The target was a DUF6883 domain-containing protein from Thermus.

Target sequence: MALGFSPEAPEALEEALLRHTEEAEEVARRPGFLGQGLVLVLRGPLRGPRREVLLQSVWYLEEEGAAARLVTAYPWRGR

Starting nanobody, numbered sequentially rather than by an antibody scheme: QVQLQESGGGLVQPGGSLRLSCAASGTDFSINIMGWYRQAPGKERELVASINSKLFVSYAESVEGRFTISRDNVKNTLYLQMNSLKPEDTAMYYCRDFDTNSWGQGTQVTVSS

The predicted pose of the binder on its target:
Amino acid sequence: MALGFSPEAPEALEEALLRHTEEAEEVARRPGFLGQGLVLVLRGPLRGPRREVLLQSVWYLEEEGAAARLVTAYPWRGR
Amino acid sequence: QVQLQESGGGLVQPGGSLRLSCAASGTDFSINIMGWYRQAPGKERELVASINSKLFVSYAESVEGRFTISRDNVKNTLYLQMNSLKPEDTAMYYCRDFDTNSWGQGTQVTVSS
């Protein structure tokens, strides 16, 4: 990514992604595929070594209160 | 001062399970990011799993579906439940507090017949 993360040191991206989830706003919550689990959609900053971007990230959890794991993420261009 | 102490390692047969614990003190366990790393002989240390205080988690592809990271913010303890263990999971396992960049001394996991 052009944000300054190194593929040889993936822990920086992992940490930045978890920090993003702490700052982000939940913009959607809906049932998962075939009604299984929950899908959360978050939007907020992802802070890289060089700069930050507005990121939309999609997370899955099996039920309310369970741990949430990443499904996908991409820069959000606002419109 | 931050102190992290791992426990729960040991010798286990392939297909077995272990639960690692990391007792933490001197850190704000209510807001920090914690993770488990491992290092096998002759290999670089790698991130295995990480979790923030809101229970968002990330796993290395090699362990996803088999390992579960969790935390108890009352006991200030990080856990790693390891199921379906394989010989390639043999390594020294370390916990890390990302906020303070603190590391434990590690606990050895050996998966061998």

All structures and binding outcomes were predicted from models of the interface, not measured.

Round 1 introduced K54W in the binder's CDR2, which was predicted to leave it a poorer binder than the parent sequence, here the starting nanobody. Lys54 had rested against target Glu22 and hydrogen-bonded to its backbone, whereas the variant could not be placed with confidence. A flexible, positive side chain probably suited this acidic spot better than a bulky ring, and Lys54 was retained.

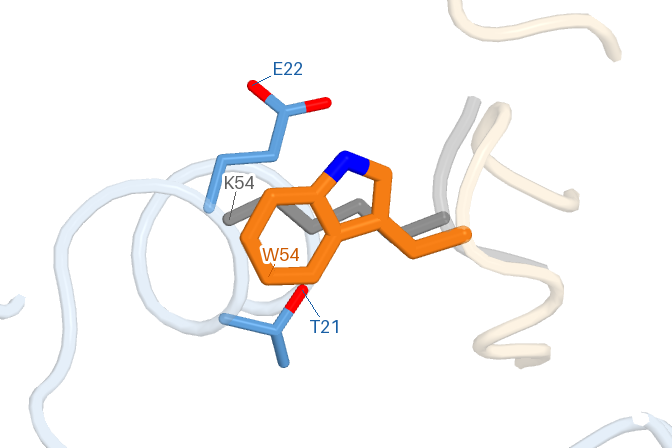
K54W is shown near target Thr21 and Glu22, with the old side chain in gray, the new one in orange and target residues in blue. Only one of the repeated predictions is pictured each time, with dashes for its possible hydrogen bonds; the text follows the consensus of the predictions, so the two can differ.

Round 2 paired S50R in CDR2 with D99N in CDR3, and affinity was estimated to be far lower than that of the parent sequence. Binder Ser50 had only grazed target Leu18, while Asp99 had formed a salt bridge with target Arg19. No reliable pose emerged. Either crowding by arginine or loss of the negative charge could have been responsible, and both substitutions were discarded.

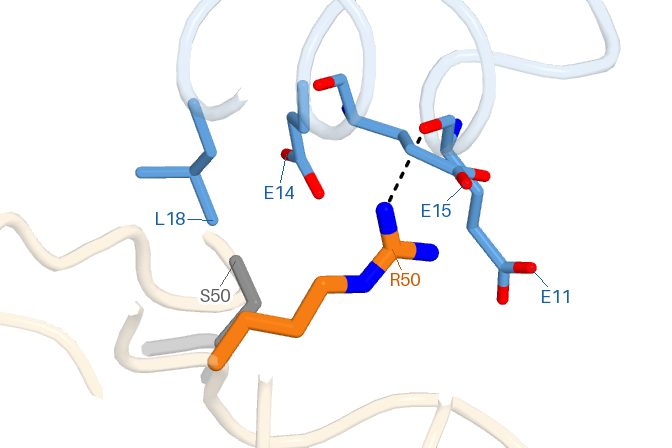
S50R is shown with target Glu11, Glu14, Glu15 and Leu18.

Round 3 tested I33V/L55Q, in CDR1 and CDR2, and the predicted consequence was greatly weakened binding. Binder Ile33 had packed against target Leu18 and Arg19, and Leu55 had shared a backbone hydrogen bond with target Ala68. Both substitutions reduced hydrophobic surface, but the variant's placement was uncertain and their effects could not be separated. Neither was kept.

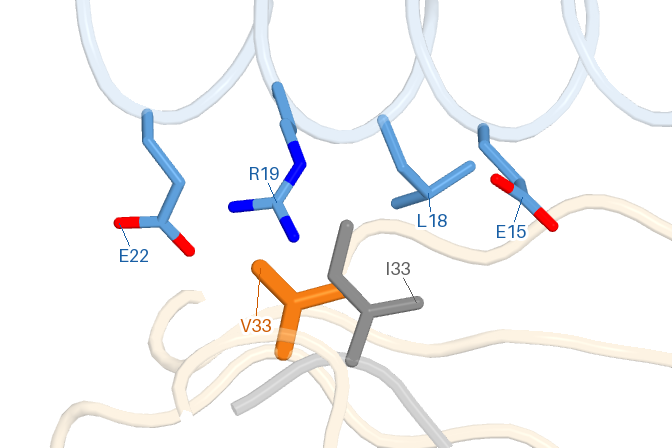
I33V is shown with target Glu15, Leu18, Arg19 and Glu22.

In round 4, the CDR2 variant V57W bound far less favorably in simulations than the parent sequence. Binder Val57 had lain against Ala67 and Arg69 of a target strand, pairing its backbone with that of Ala68. The variant gave no dependable pose and was dropped; the large indole may have obstructed this close approach of the two backbones.

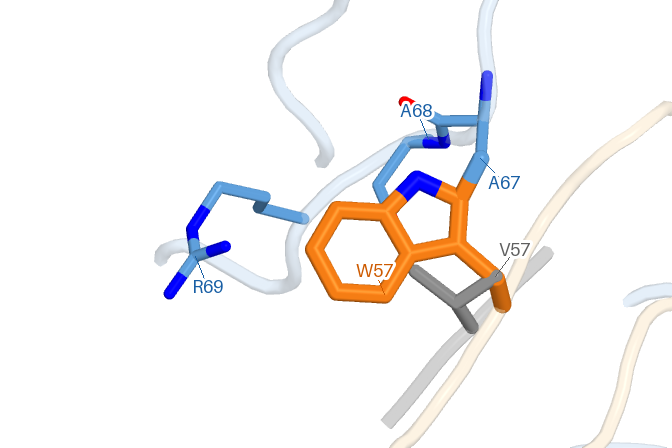
V57W is shown with target Ala67, Ala68 and Arg69.

After R96G in round 5, the binder was expected to hold the target much more loosely than the parent sequence did. Arg96, in CDR3, had made no persistent target contact, so direct contacts did not explain the result or the lack of a confident model. Glycine may have loosened the loop that presented binder Phe98 and Asp99. Arg96 stayed.

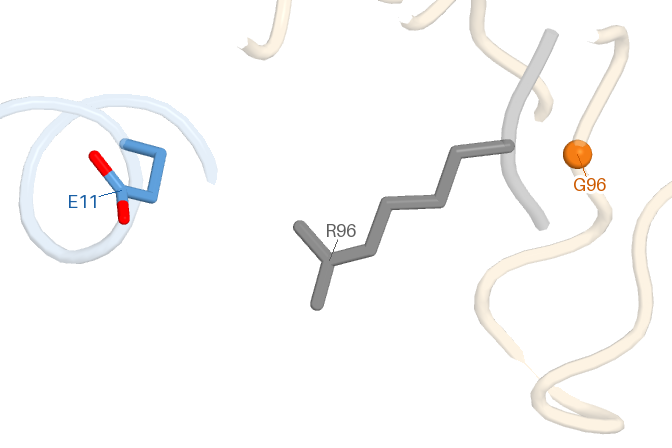
R96G is shown with target Glu11.

Round 6 tried V57I, predicted to make a poorer binder than the parent sequence. Ile57 kept the contact with target Ala67 and the backbone bond to Ala68, but lost the packing on Arg69. Binder Leu55 and Asn52 also lost hydrogen bonds to the target backbone, and contacts with target Glu22 were rearranged. The extra hydrophobic bulk apparently disturbed how CDR2 sat, and valine was retained.

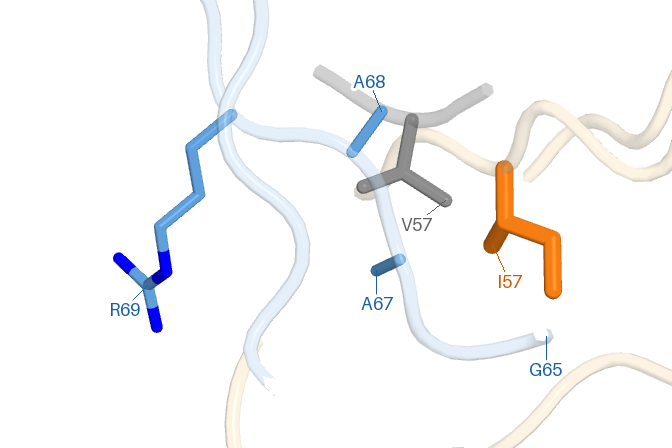
V57I is shown with target Gly65, Ala67, Ala68 and Arg69.

In round 7, the affinity of the CDR1 variant N32H was estimated to be higher than that of the parent sequence. Neither asparagine nor histidine touched the target consistently, although neighboring Ile33 gained packing against target Glu22. An indirect effect on the loop was plausible, but that contact had also appeared with V57I and was not a full explanation. N32H entered the parent sequence.

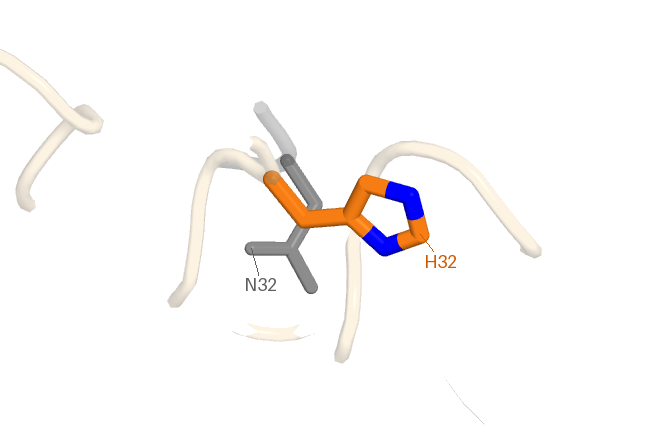
N32H is shown with no target residue close enough to be drawn.

Round 8 made F56Y in CDR2, and the computed consequence was essentially preserved binding. Tyrosine packed against the same target residues as phenylalanine: Thr21, Leu42, Trp59 and Ala68. This largely hydrophobic patch seemed to tolerate the hydroxyl without rewarding it, and the parent sequence kept Phe56.

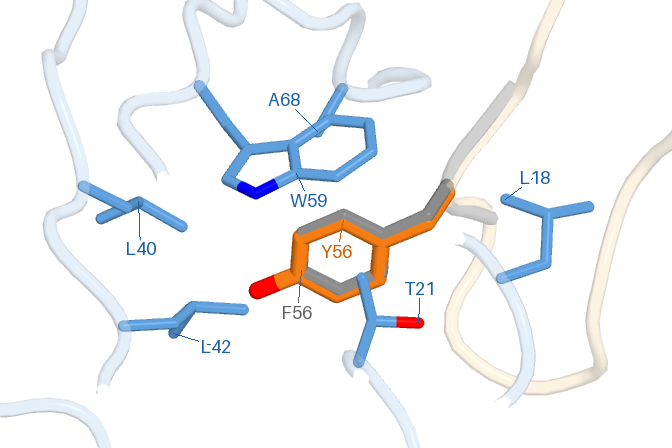
F56Y is shown with target Leu18, Thr21, Leu40, Leu42, Trp59 and Ala68.

In round 9, the S50D variant bound less favorably in the modeled complex than the parent sequence. Where binder Ser50 had merely brushed target Leu18, aspartate packed against it. The closer contact probably carried a cost, since it put a negative charge beside a hydrophobic side chain on an acidic helix. Serine was retained.

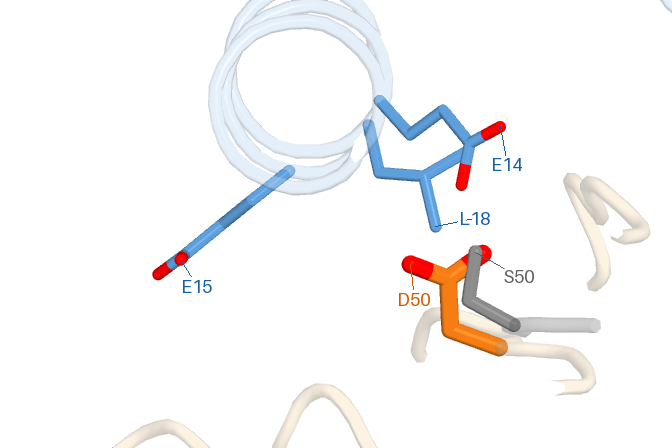
S50D is shown with target Glu14, Glu15 and Leu18.

After F56L/S58R in round 10, the binder was predicted to grip the target more tightly than the parent sequence did. Of the target residues that Phe56 had touched, Leu56 reached only Ala68. However, where Ser58 had scarcely met target Glu14, Arg58 formed a salt bridge with it, packed on target Trp59 and hydrogen-bonded to the backbone of Ala68. The pose shifted, with binder Ser53 gaining a backbone hydrogen bond to target Glu22 and Leu55 losing its bond to Ala68. Arginine's reach and charge plausibly outweighed the lost aromatic packing, although neither CDR2 substitution was tested alone. Both were carried forward.

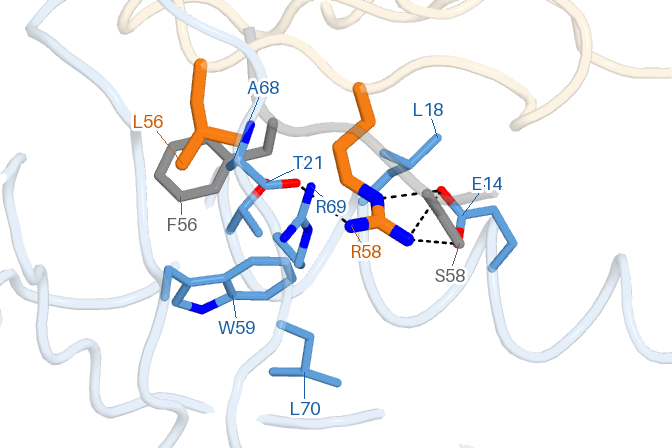
F56L/S58R is shown with target residues including Glu14, Thr21, Trp59 and Ala68.

Round 11 introduced S53E in CDR2, predicted to leave a far poorer binder than the parent sequence. Ser53 had hydrogen-bonded to target Glu22 through both its backbone and its side chain. The variant had no trustworthy pose and was rejected. Glutamate was probably too long to reproduce that arrangement, and may also have been repelled by Glu22.

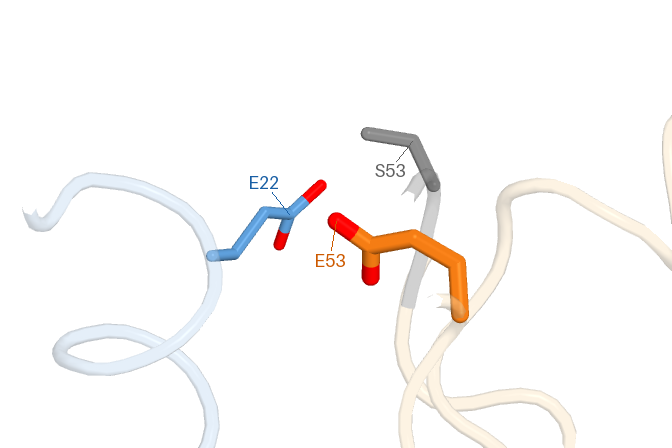
S53E is shown with target Glu22.

In round 12, the affinity of S53R/L56W was estimated to be far below that of the parent sequence. Binder Trp56 packed broadly against target Thr21, Leu40, Leu42, Trp59 and Ala68, but Arg53 lost serine's hydrogen bonds and hardly reached target Glu22, despite its complementary charge. Together with S53E, this suggested that position 53 needed a small hydrogen-bonding residue, though tryptophan's bulk could also have contributed. Neither substitution was adopted.

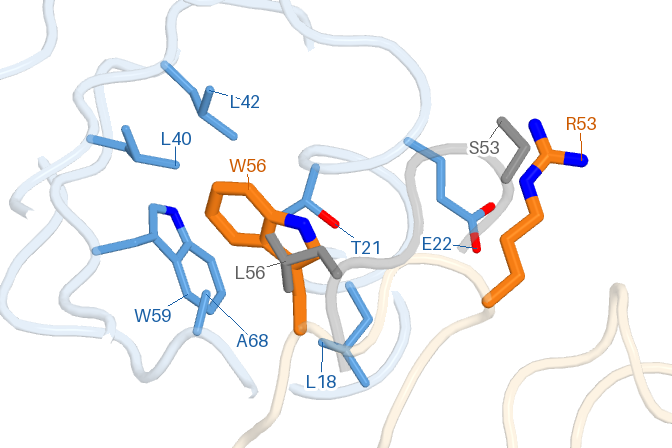
S53R/L56W is shown with target residues including Thr21, Glu22, Leu40, Leu42 and Trp59.

Round 13 tested V57K, with strengthened binding as the predicted consequence. Lys57 preserved the backbone pairing with target Ala68 and added a hydrogen bond to the backbone of Gly65 in the adjoining target loop. Binder Arg58 also gained packing on target Leu18. Unlike tryptophan and isoleucine, which had been tried in an earlier parent sequence, lysine offered a flexible chain with a polar tip, apparently a better match for nearby backbone groups. V57K was carried forward.

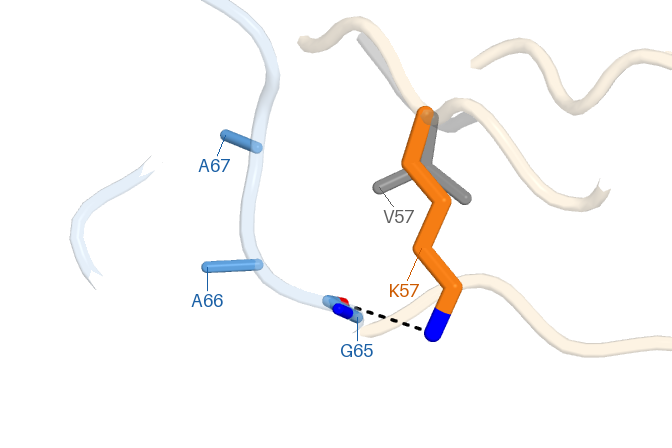
V57K is shown with target Gly65, Ala66 and Ala67.

In round 14, the CDR2 variant N52Q bound much less favorably in simulations than the parent sequence. Binder Asn52 had hydrogen-bonded to both the backbone and the side chain of target Thr21, whereas the variant could not be positioned reliably. Glutamine carried the same amide one methylene farther out, which suggested that these bonds depended on exact reach. Asn52 stayed.

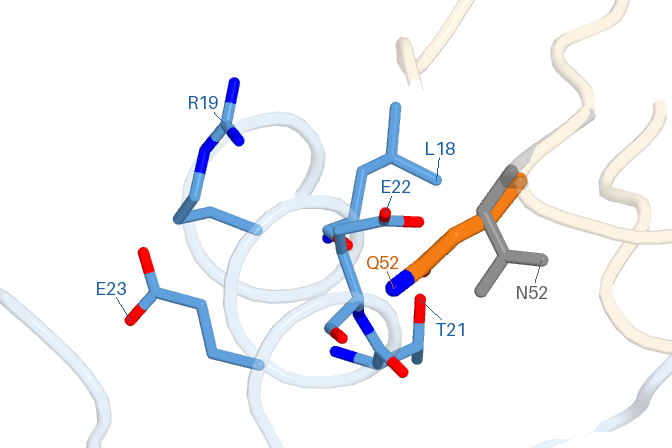
N52Q, laid onto the earlier design's pose, is shown with target Leu18, Arg19, Thr21, Glu22 and Glu23.

After F98G/D99N in round 15, the binder was expected to hold the target far more loosely than the parent sequence did. In CDR3, Phe98 had packed against target Glu15 and Leu18, and Asp99 had paired with target Arg19. Removing both ring and charge left no convincing pose, and the variant was discarded. Both variants containing D99N had thus fared badly, consistent with a useful salt bridge, but neither isolated its contribution.

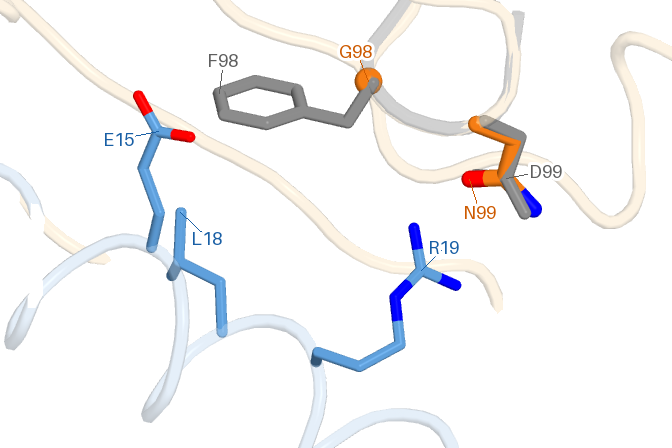
F98G/D99N, laid onto the earlier design's pose, is shown with target Glu15, Leu18 and Arg19.

Round 16 combined L56M/K57T, predicted to yield a better binder than the parent sequence. Met56 reached target Thr21 and Trp59 as well as Ala68, recovering packing that leucine had lacked. Thr57 gave up the bond to target Gly65, but kept the backbone pairing with Ala68 and added a side-chain hydrogen bond to that same backbone. In the binder's framework, Leu47 gained packing on target Glu11 and Glu14, while Tyr37 lost a hydrogen bond to Glu15. Fuller packing, firmer strand pairing or both could have explained the gain, and the pair was kept.

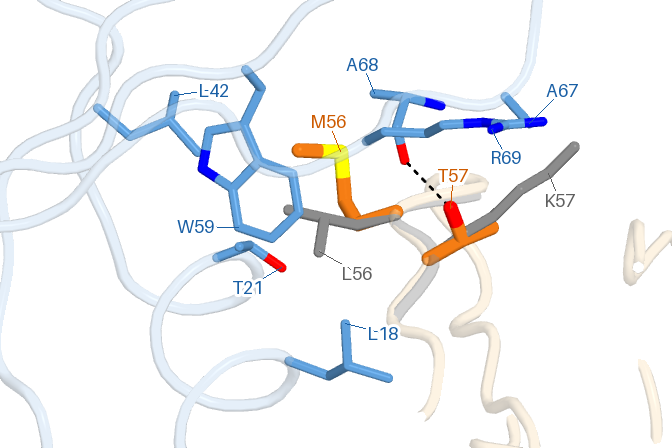
L56M/K57T, with the old binder laid onto the new pose, is shown with target residues including Thr21, Trp59 and Ala68.

The best design overall carried N32H/F56M/V57T/S58R. It had a confidently modeled interface and was predicted to bind far better than the starting nanobody.

Final sequence: QVQLQESGGGLVQPGGSLRLSCAASGTDFSIHIMGWYRQAPGKERELVASINSKLMTRYAESVEGRFTISRDNVKNTLYLQMNSLKPEDTAMYYCRDFDTNSWGQGTQVTVSS

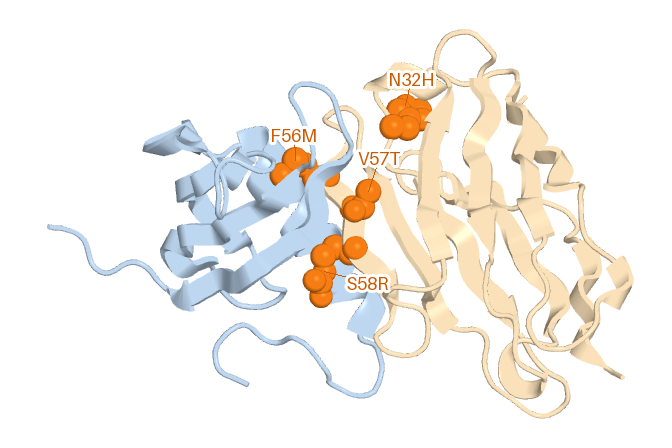
The whole final complex is shown with the target in pale blue, the binder in pale orange and the side chains that differ from the start as orange spheres.

The predictions favored a binder whose CDR2 engaged both the target helix around Leu18 and the strand around Ala68. In the final design, binder Leu55 and Thr57 paired with the backbone of target Ala68, and position 57 appeared to suit a polar side chain able to bond to the target backbone. Position 56 suited a hydrophobic residue reaching target Thr21 and Trp59. Beside it, Arg58 formed a salt bridge with target Glu14 and packed against Leu17, Leu18 and Leu70.

Along the helix, the models favored keeping short hydrogen-bonding residues at binder positions 52 and 53, hydrophobic packing from Ile33, Leu47 and Phe98, and Asp99 opposite target Arg19. They also preferred binder His32 and Arg96, although neither made steady contact. They disfavored charged residues at 50, longer side chains at 52 or 53, tryptophan at 54, larger hydrophobic residues at 57, and stripping CDR3 of its ring and charges.